# Recognition of AcuA by a nanobody

The target was the acetoin utilization protein AcuA from Eubacteriales, or possibly one domain of it: MSTACCAVESLKTSLGEILIEGPLEAAKLEELSMNNKLTVFRPPAKQKEALAAIARLPEGMVYIARYGREIAGYVTFHYPDGFSRWSRHPAVLELGGIEISPDWRQRGIGVALLREAFSNPVMENHIIVTVEFCWHWDLKSSGLDLFMYQKMLARLFGSVGLSRRDTDDPDIVEHPANVLMVRVGANVSCEDNMKFDNMLFEDSGYKI

The starting binder was a nanobody (VHH) of 112 residues: EVQLVESGGGLVQAGGSLRLSCVASGISISNNAMAWYRQPPGNERDWVATILNGNTRYADSVKGRFTVSRDNAKNTLYLQMNSLEPEDTATYYCWDFYRDIWGQGTLVTVSS

Modelled complex:
Amino acid sequence: MSTACCAVESLKTSLGEILIEGPLEAAKLEELSMNNKLTVFRPPAKQKEALAAIARLPEGMVYIARYGREIAGYVTFHYPDGFSRWSRHPAVLELGGIEISPDWRQRGIGVALLREAFSNPVMENHIIVTVEFCWHWDLKSSGLDLFMYQKMLARLFGSVGLSRRDTDDPDIVEHPANVLMVRVGANVSCEDNMKFDNMLFEDSGYKI
Amino acid sequence: EVQLVESGGGLVQAGGSLRLSCVASGISISNNAMAWYRQPPGNERDWVATILNGNTRYADSVKGRFTVSRDNAKNTLYLQMNSLEPEDTATYYCWDFYRDIWGQGTLVTVSS
């Protein structure tokens, strides 16, 4: 493991060496290929375009796991959509998605991606949220039922300090398996954290 | 219906300037990530610039020459293009990142 400030984390697997790196610039992402089974959100070519677009956003970040020049997995962070409840908070940053190719799953790559991303000191300045919708879950390829998949996500995100929070957000309450997970960074003020807590339930009548 | 409509393209000589506009309807652009892309003749679309919450990023090929901005009162995104070169010849599109909506494009031709 290199001690250099720009070092890339290496993870040895039975299938070969995976490199974990980020945040990547869009130009670097464009030089790489996408594993053809990275299909959870978009066809791989379209998802690579989406990753590059995130990297071009102010405060957008993409971390990847790659085998040679092929992306095997990724995790993304960006400011929430302007129509999202969570965009109303200046410290919120959304974990937009994480995906590991079926070719590479169950080798610790998801945990390694998250650990590398959350080692970035910038994460301590944010309230990291992820909104997990069960209709995006790859149950077929993973071999997990709905409850096992939710538990796997909770363990994965829990490994870097995210925990479930209850909310009346209409998109989350639409299905009982949907979940909001939150991590409050160490540099987030008590006032900002209280503001976020007050956003969890907007039916109180005093928050407009 | 959400629409983005670009205008301001045209023919200009190398070294000249143009300002492109992108008027949004059906949404407010004030709290969205907005971008400019361009498609040179016979080529794929290339990213030009992005603006989000007053912060901007630019492709290396246009840094120092192009400026993206917005006027929230007019719901309009701008691209000021200075020191134009023949390589800047393209159809320029505005794009809403979150909704993945493109405008129709406006043609810029830079003659040598």

Residues are numbered sequentially along each chain, not by an antibody convention. Nothing was assayed, and every structure and effect on binding described here is a model's prediction.

The site comprised two main stretches of the target. One ran from helical Ala53 into a loop at Leu57 and Pro58, and met the binder's CDR2, part of its CDR3 and its framework residue Trp47. The other, a loop from Tyr79 to Phe83, mostly faced CDR3. Nearby, target Glu25 formed a salt bridge with binder Arg57.

## 1. Arg99→Ser

With Arg99→Ser, binding was predicted to be far poorer than in the starting design, the initial running best. Arg99, in CDR3, had formed a salt bridge with target Asp81 and rested against target Phe83. Serine has neither the charge nor the reach to do the same, which probably explains why the model could not place the mutant with confidence.

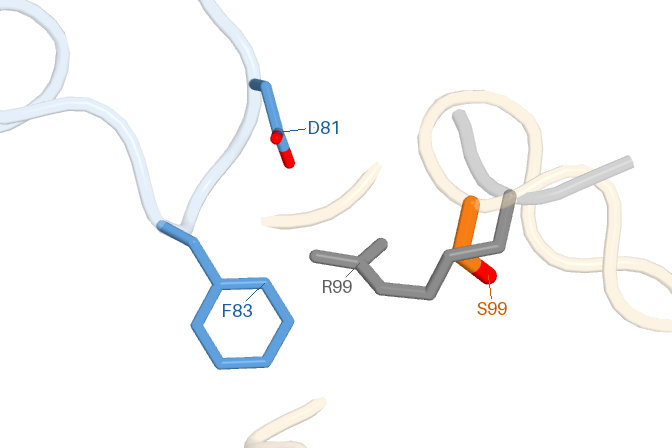
Arg99→Ser beside target Asp81 and Phe83, with the old side chain in gray, the new one in orange and target residues in blue. Throughout, dashed lines are the polar contacts of just the one model drawn; some don't hold up in repeat predictions, and the text doesn't count them.

## 2. Trp95→Arg/Phe97→Leu

Relative to the running best, computed binding deteriorated sharply with Trp95→Arg/Phe97→Leu. These CDR3 aromatics had covered a nonpolar patch, with Trp95 on target Ala53 and Phe97 on target Ala53, Ile54 and Leu57. No reliable pose emerged for the mutant. A charge beside this patch or thinner coverage of it could have been responsible, but the two mutations could not be judged separately.

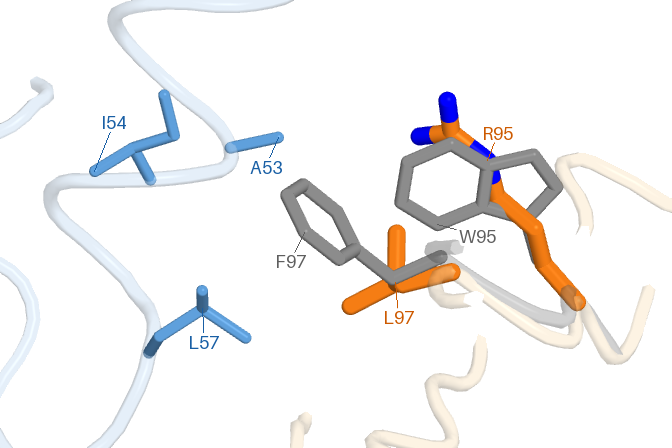
Trp95→Arg/Phe97→Leu overlaid on the earlier design's pose, with target Ala53, Ile54 and Leu57.

## 3. Tyr98→Asp

After Tyr98→Asp, the nanobody was expected to bind much more loosely. Tyr98, in CDR3, had lain against target Pro80 and Asp81 and made hydrogen bonds to the backbone of target Tyr79 and Pro80. The mutant's position was uncertain. Aspartate removed a broad packing surface, the likely main cost, and may also have been repelled by target Asp81.

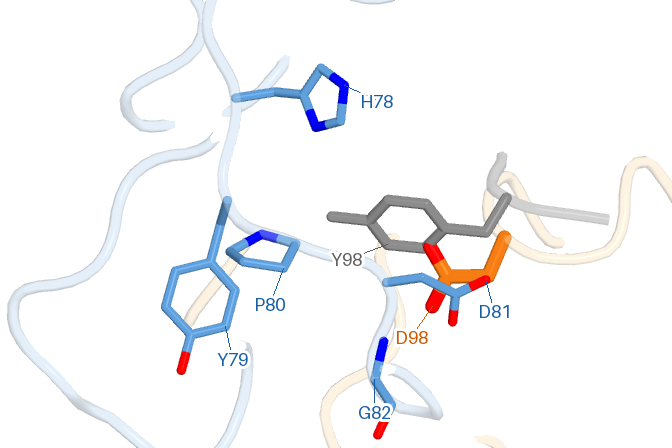
Tyr98→Asp superposed on the earlier design's pose, with target His78 through Gly82.

## 4. Leu52→Phe

The model estimated that Leu52→Phe greatly diminished binding. In CDR2, Leu52 had touched target Pro58 and Tyr79. Phenylalanine often pairs well with such rings, but here it yielded no dependable complex, suggesting that the space was too tight for a larger, more rigid side chain.

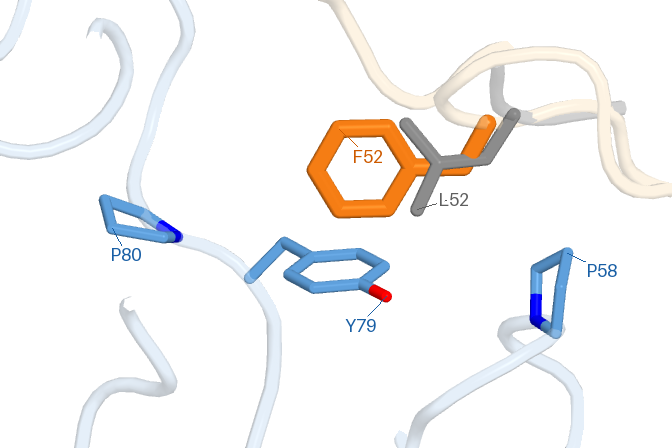
Leu52→Phe next to target Pro58, Tyr79 and Pro80.

## 5. Asn32→Tyr

Next came Asn32→Tyr, which badly hurt predicted binding. Asn32, in CDR1, had made no persistent contact with the target, and the mutant could not be positioned reliably, so the contacts offered no explanation. The large ring may have crowded the interface or disturbed the binder's own loop.

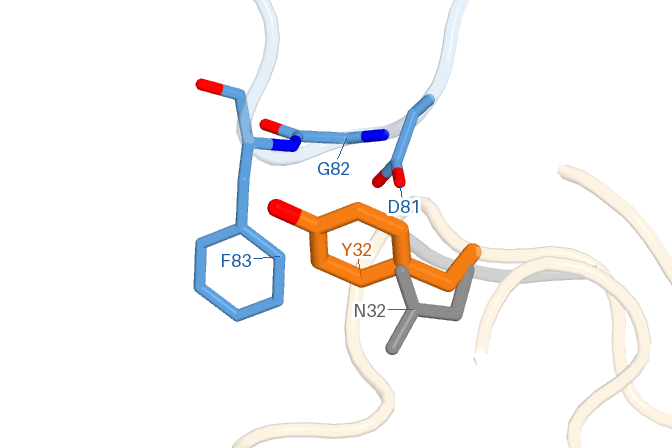
Asn32→Tyr laid onto the earlier design's pose, with target Asp81, Gly82 and Phe83.

## 6. Tyr98→Ser

If Tyr98→Ser was made, modelled binding became far poorer. Serine kept a hydroxyl but was too short to cover target Pro80 and Asp81 as tyrosine had, and no convincing pose was found. A hydroxyl without the ring was apparently insufficient.

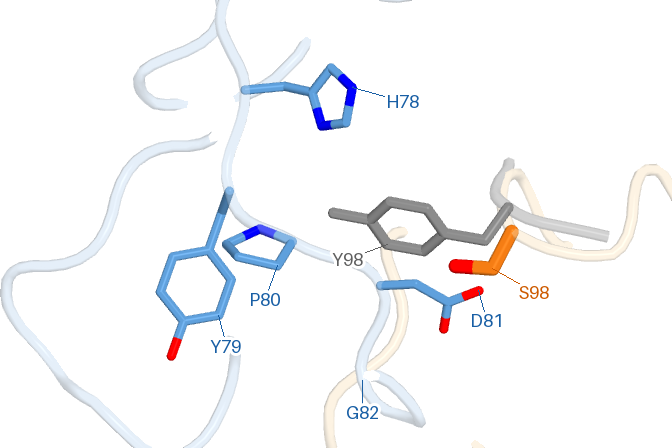
Tyr98→Ser overlaid on the earlier design's pose, with target His78 through Gly82.

## 7. Tyr98→Arg

Tyr98→Arg brought a steep deterioration in predicted binding relative to the running best. Arginine might in principle have paired with target Asp81, which tyrosine had touched, but the model settled on no arrangement. Length and a complementary charge seemed unable to replace a rigid ring against this loop.

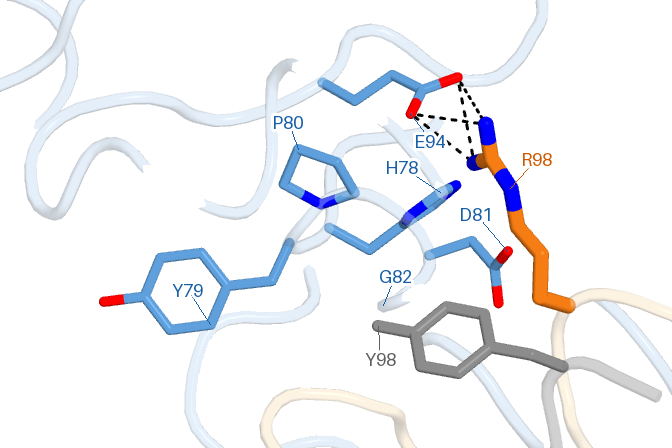
Tyr98→Arg with target His78 through Gly82, and Glu94.

## 8. Tyr98→Ala

After Tyr98→Ala, the binder was predicted to hold the target much more loosely, and its placement was again doubtful. Alanine introduced neither charge nor bulk, so the simplest reading was that losing tyrosine's contacts with target Tyr79, Pro80 and Asp81 was damaging in itself.

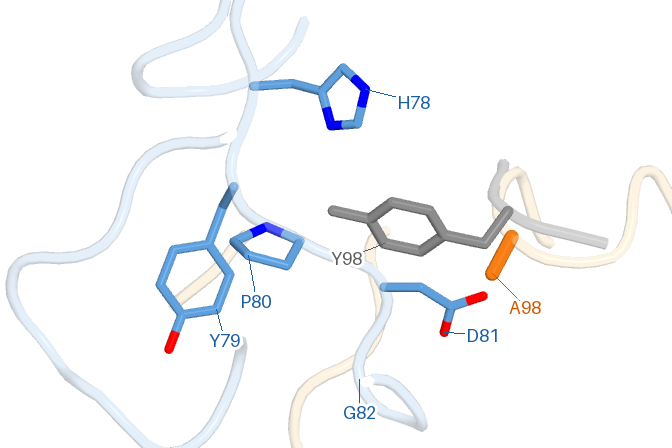
Tyr98→Ala superposed on the earlier design's pose, with target His78 through Gly82.

## 9. Phe97→Met

By the model's estimate, Phe97→Met diminished binding severely, leaving no trustworthy pose. Methionine preserved hydrophobicity but exchanged a flat ring for a flexible chain. The patch formed by target Ala53, Ile54 and Leu57 therefore appeared to select for shape as well as nonpolar character.

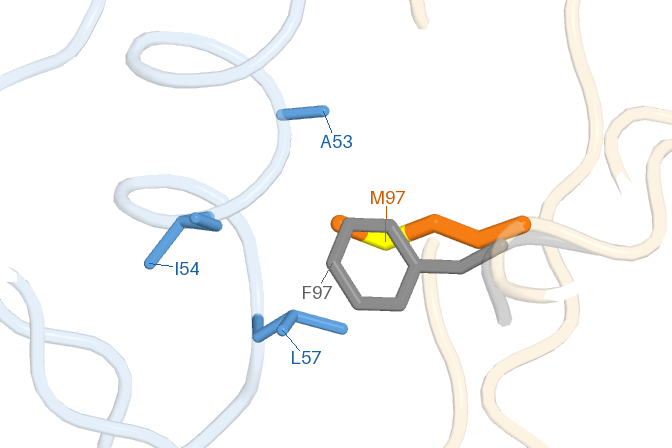
Phe97→Met facing target Ala53, Ile54 and Leu57.

## 10. Tyr98→Leu

In the case of Tyr98→Leu, computed binding suffered heavily. Leucine offered a sizeable nonpolar group, yet no well-defined complex resulted. Its branched shape was presumably a poor substitute for the aromatic face that had lain on target Pro80 and Asp81.

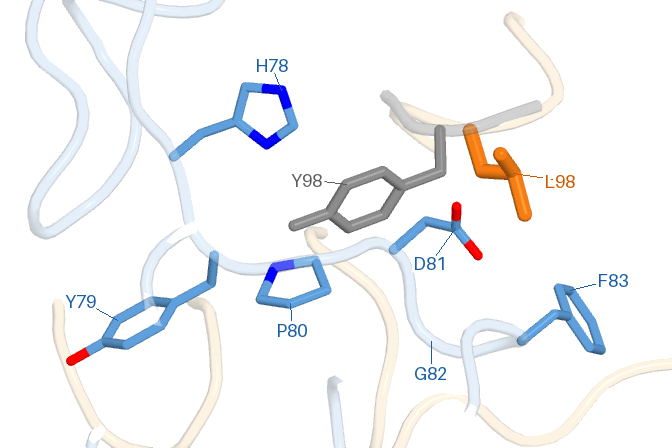
Tyr98→Leu alongside target His78 through Phe83.

## 11. Asn32→Leu/Leu52→Ser

With Asn32→Leu/Leu52→Ser, binding was predicted to be far better, and this design became the running best. Where Asn32 had lacked a steady partner, Leu32 settled against target Gly82 and Phe83, giving CDR1 a nonpolar foothold. Ser52 kept the contact with target Pro58, gave up target Tyr79 and added a hydrogen bond to target Glu59.

The binder's Tyr98 also changed partners. It gained packing and a hydrogen bond with target His78, and its backbone hydrogen bond to target Pro80 gave way to one with Asp81. Both new side chains were smaller than the aromatics tried at these positions and may simply have fitted better, although neither mutation could be credited alone.

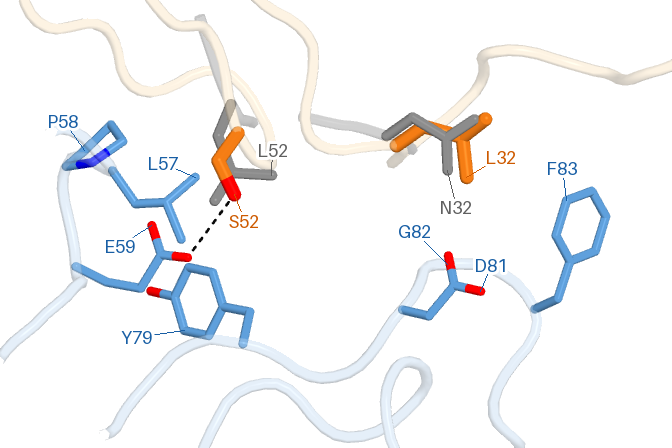
Asn32→Leu/Leu52→Ser with target Leu57, Pro58, Glu59, Tyr79, Asp81, Gly82 and Phe83.

## 12. Ala33→Tyr

Against the new running best, modelled binding deteriorated greatly with Ala33→Tyr. Ala33, in CDR1, had only grazed target Leu57, and the mutant had no credible pose. That light contact probably did not signify a cavity large enough for a ring.

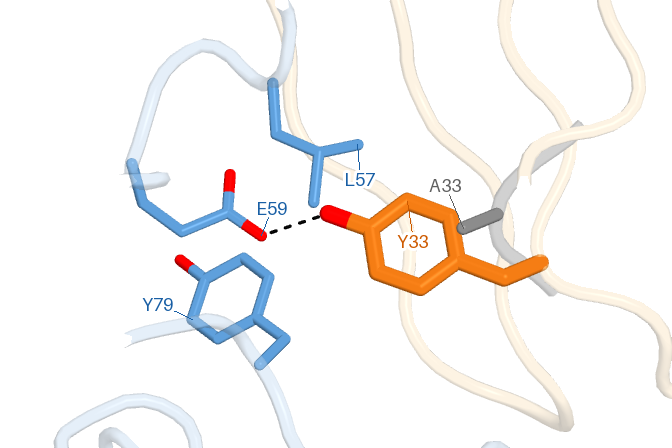
Ala33→Tyr near target Leu57, Glu59 and Tyr79.

## 13. Tyr98→Phe

After Tyr98→Phe, the nanobody was expected to bind more tightly, and the mutation was carried forward. Phenylalanine retained the packing on target His78, Pro80 and Asp81 while losing the hydrogen bonds to His78 and to the backbone of Tyr79 and Asp81. In CDR2, binder Asn53 and Asn55 replaced Ser52 as hydrogen-bond partners of target Glu59.

Together with the earlier substitutions, this suggested that the ring was what mattered at position 98. A hydroxyl must shed water to enter an interface, and its hydrogen bonds here may not have repaid that cost.

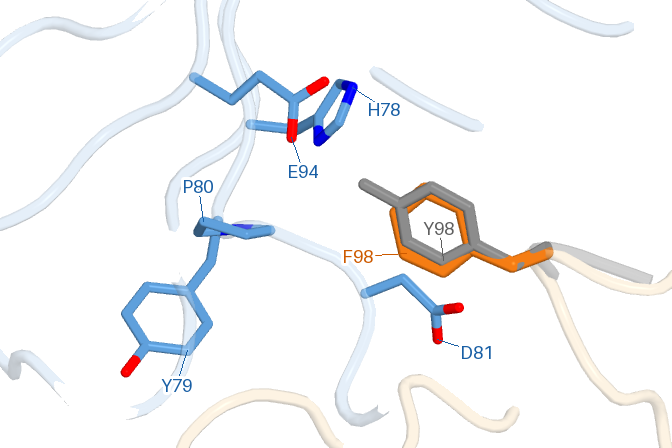
Tyr98→Phe with target His78, Tyr79, Pro80, Asp81 and Glu94.

## 14. Phe97→Tyr

The model estimated that Phe97→Tyr diminished binding, and phenylalanine was retained. Tyrosine still covered target Ala53, Ile54 and Leu57, but its hydroxyl found no hydrogen-bond partner on the target, and a bond between binder Tyr37 and target Arg56 disappeared. Keeping the ring probably preserved the pose, while the added polar group suited the nonpolar patch poorly.

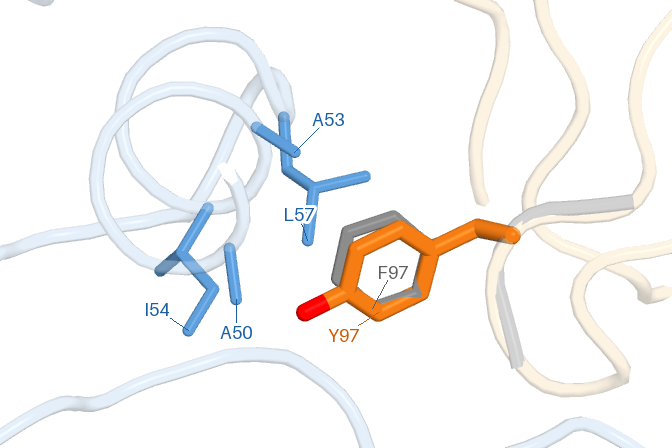
Phe97→Tyr against target Ala50, Ala53, Ile54 and Leu57.

## 15. Asn53→Lys

The mutation Asn53→Lys helped predicted binding and entered the running best. Asn53, in CDR2, had touched target Tyr79 and hydrogen-bonded to target Glu59. Lysine kept the Tyr79 contact and reached the backbone of target Ser87 with a hydrogen bond, while binder Ser52 took over from Asn55 at target Glu59. No salt bridge to that glutamate appeared, so the gain may have owed more to lysine's reach than to its charge.

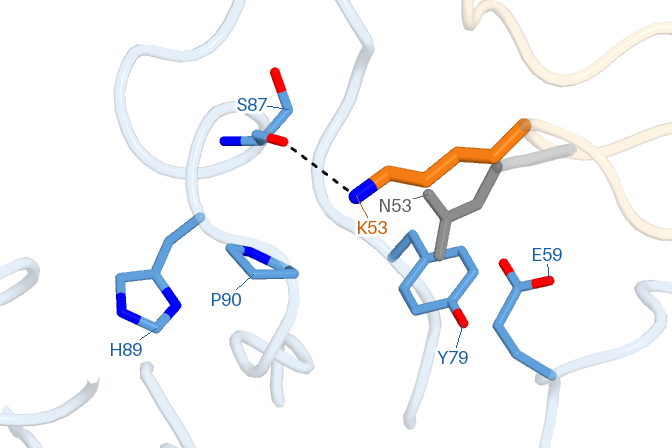
Asn53→Lys among target Glu59, Tyr79, Ser87, His89 and Pro90.

## 16. Thr56→Ile/Phe98→Ile

If Thr56→Ile/Phe98→Ile was introduced, binding was predicted to be far poorer, and the running best stood. Position 56, in CDR2, merely brushed target Pro58 both before and after. Ile98 lost the contacts with target His78 and Pro80, keeping only Asp81. Removal of the ring was the more plausible cause, though the paired mutations left this unproven.

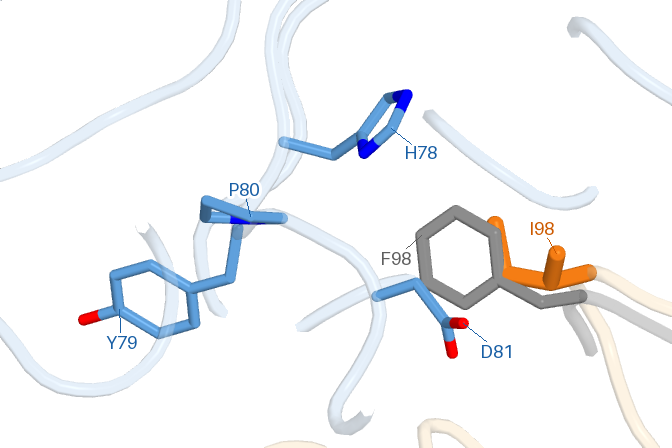
Phe98→Ile beside target His78, Tyr79, Pro80 and Asp81.

## The resulting complex

The best design overall was design 15, carrying Asn32→Leu/Leu52→Ser/Asn53→Lys/Tyr98→Phe. It was predicted to bind far better than the starting nanobody, through a confidently modelled interface.

Its sequence was: EVQLVESGGGLVQAGGSLRLSCVASGISISNLAMAWYRQPPGNERDWVATISKGNTRYADSVKGRFTVSRDNAKNTLYLQMNSLEPEDTATYYCWDFFRDIWGQGTLVTVSS

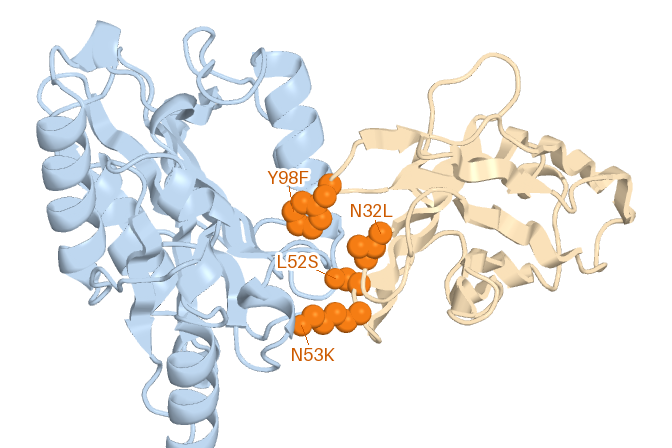
The whole final complex, with the target in pale blue, the binder in pale orange and side chains that differ from the start as orange spheres.

## What the predictions favored

The predictions favored two phenylalanines in the binder's CDR3, Phe97 on target Ala53, Ile54 and Leu57, and Phe98 on target His78, Pro80 and Asp81. Beside them, binder Arg99 supplied a long, positive side chain for target Asp81 and Phe83. Binder Trp95 covered target Ala53, although it was never varied alone.

Around this core, the favored binder had a medium-sized nonpolar Leu32 on target Gly82 and Phe83, together with a small polar Ser52 at target Pro58 and Glu59. Its long Lys53 lay on target Tyr79 and reached Ser87. Binder Ile27, Trp47, Thr50, Asn55 and Arg57, the last paired with target Glu25, completed the interface but went untested.

The changes to avoid in the binder, according to the model, were nonaromatic residues at 97 or 98, serine in place of Arg99, and bulky rings at 32, 33 or 52. A hydroxyl on either CDR3 phenylalanine was also disfavored, though less severely.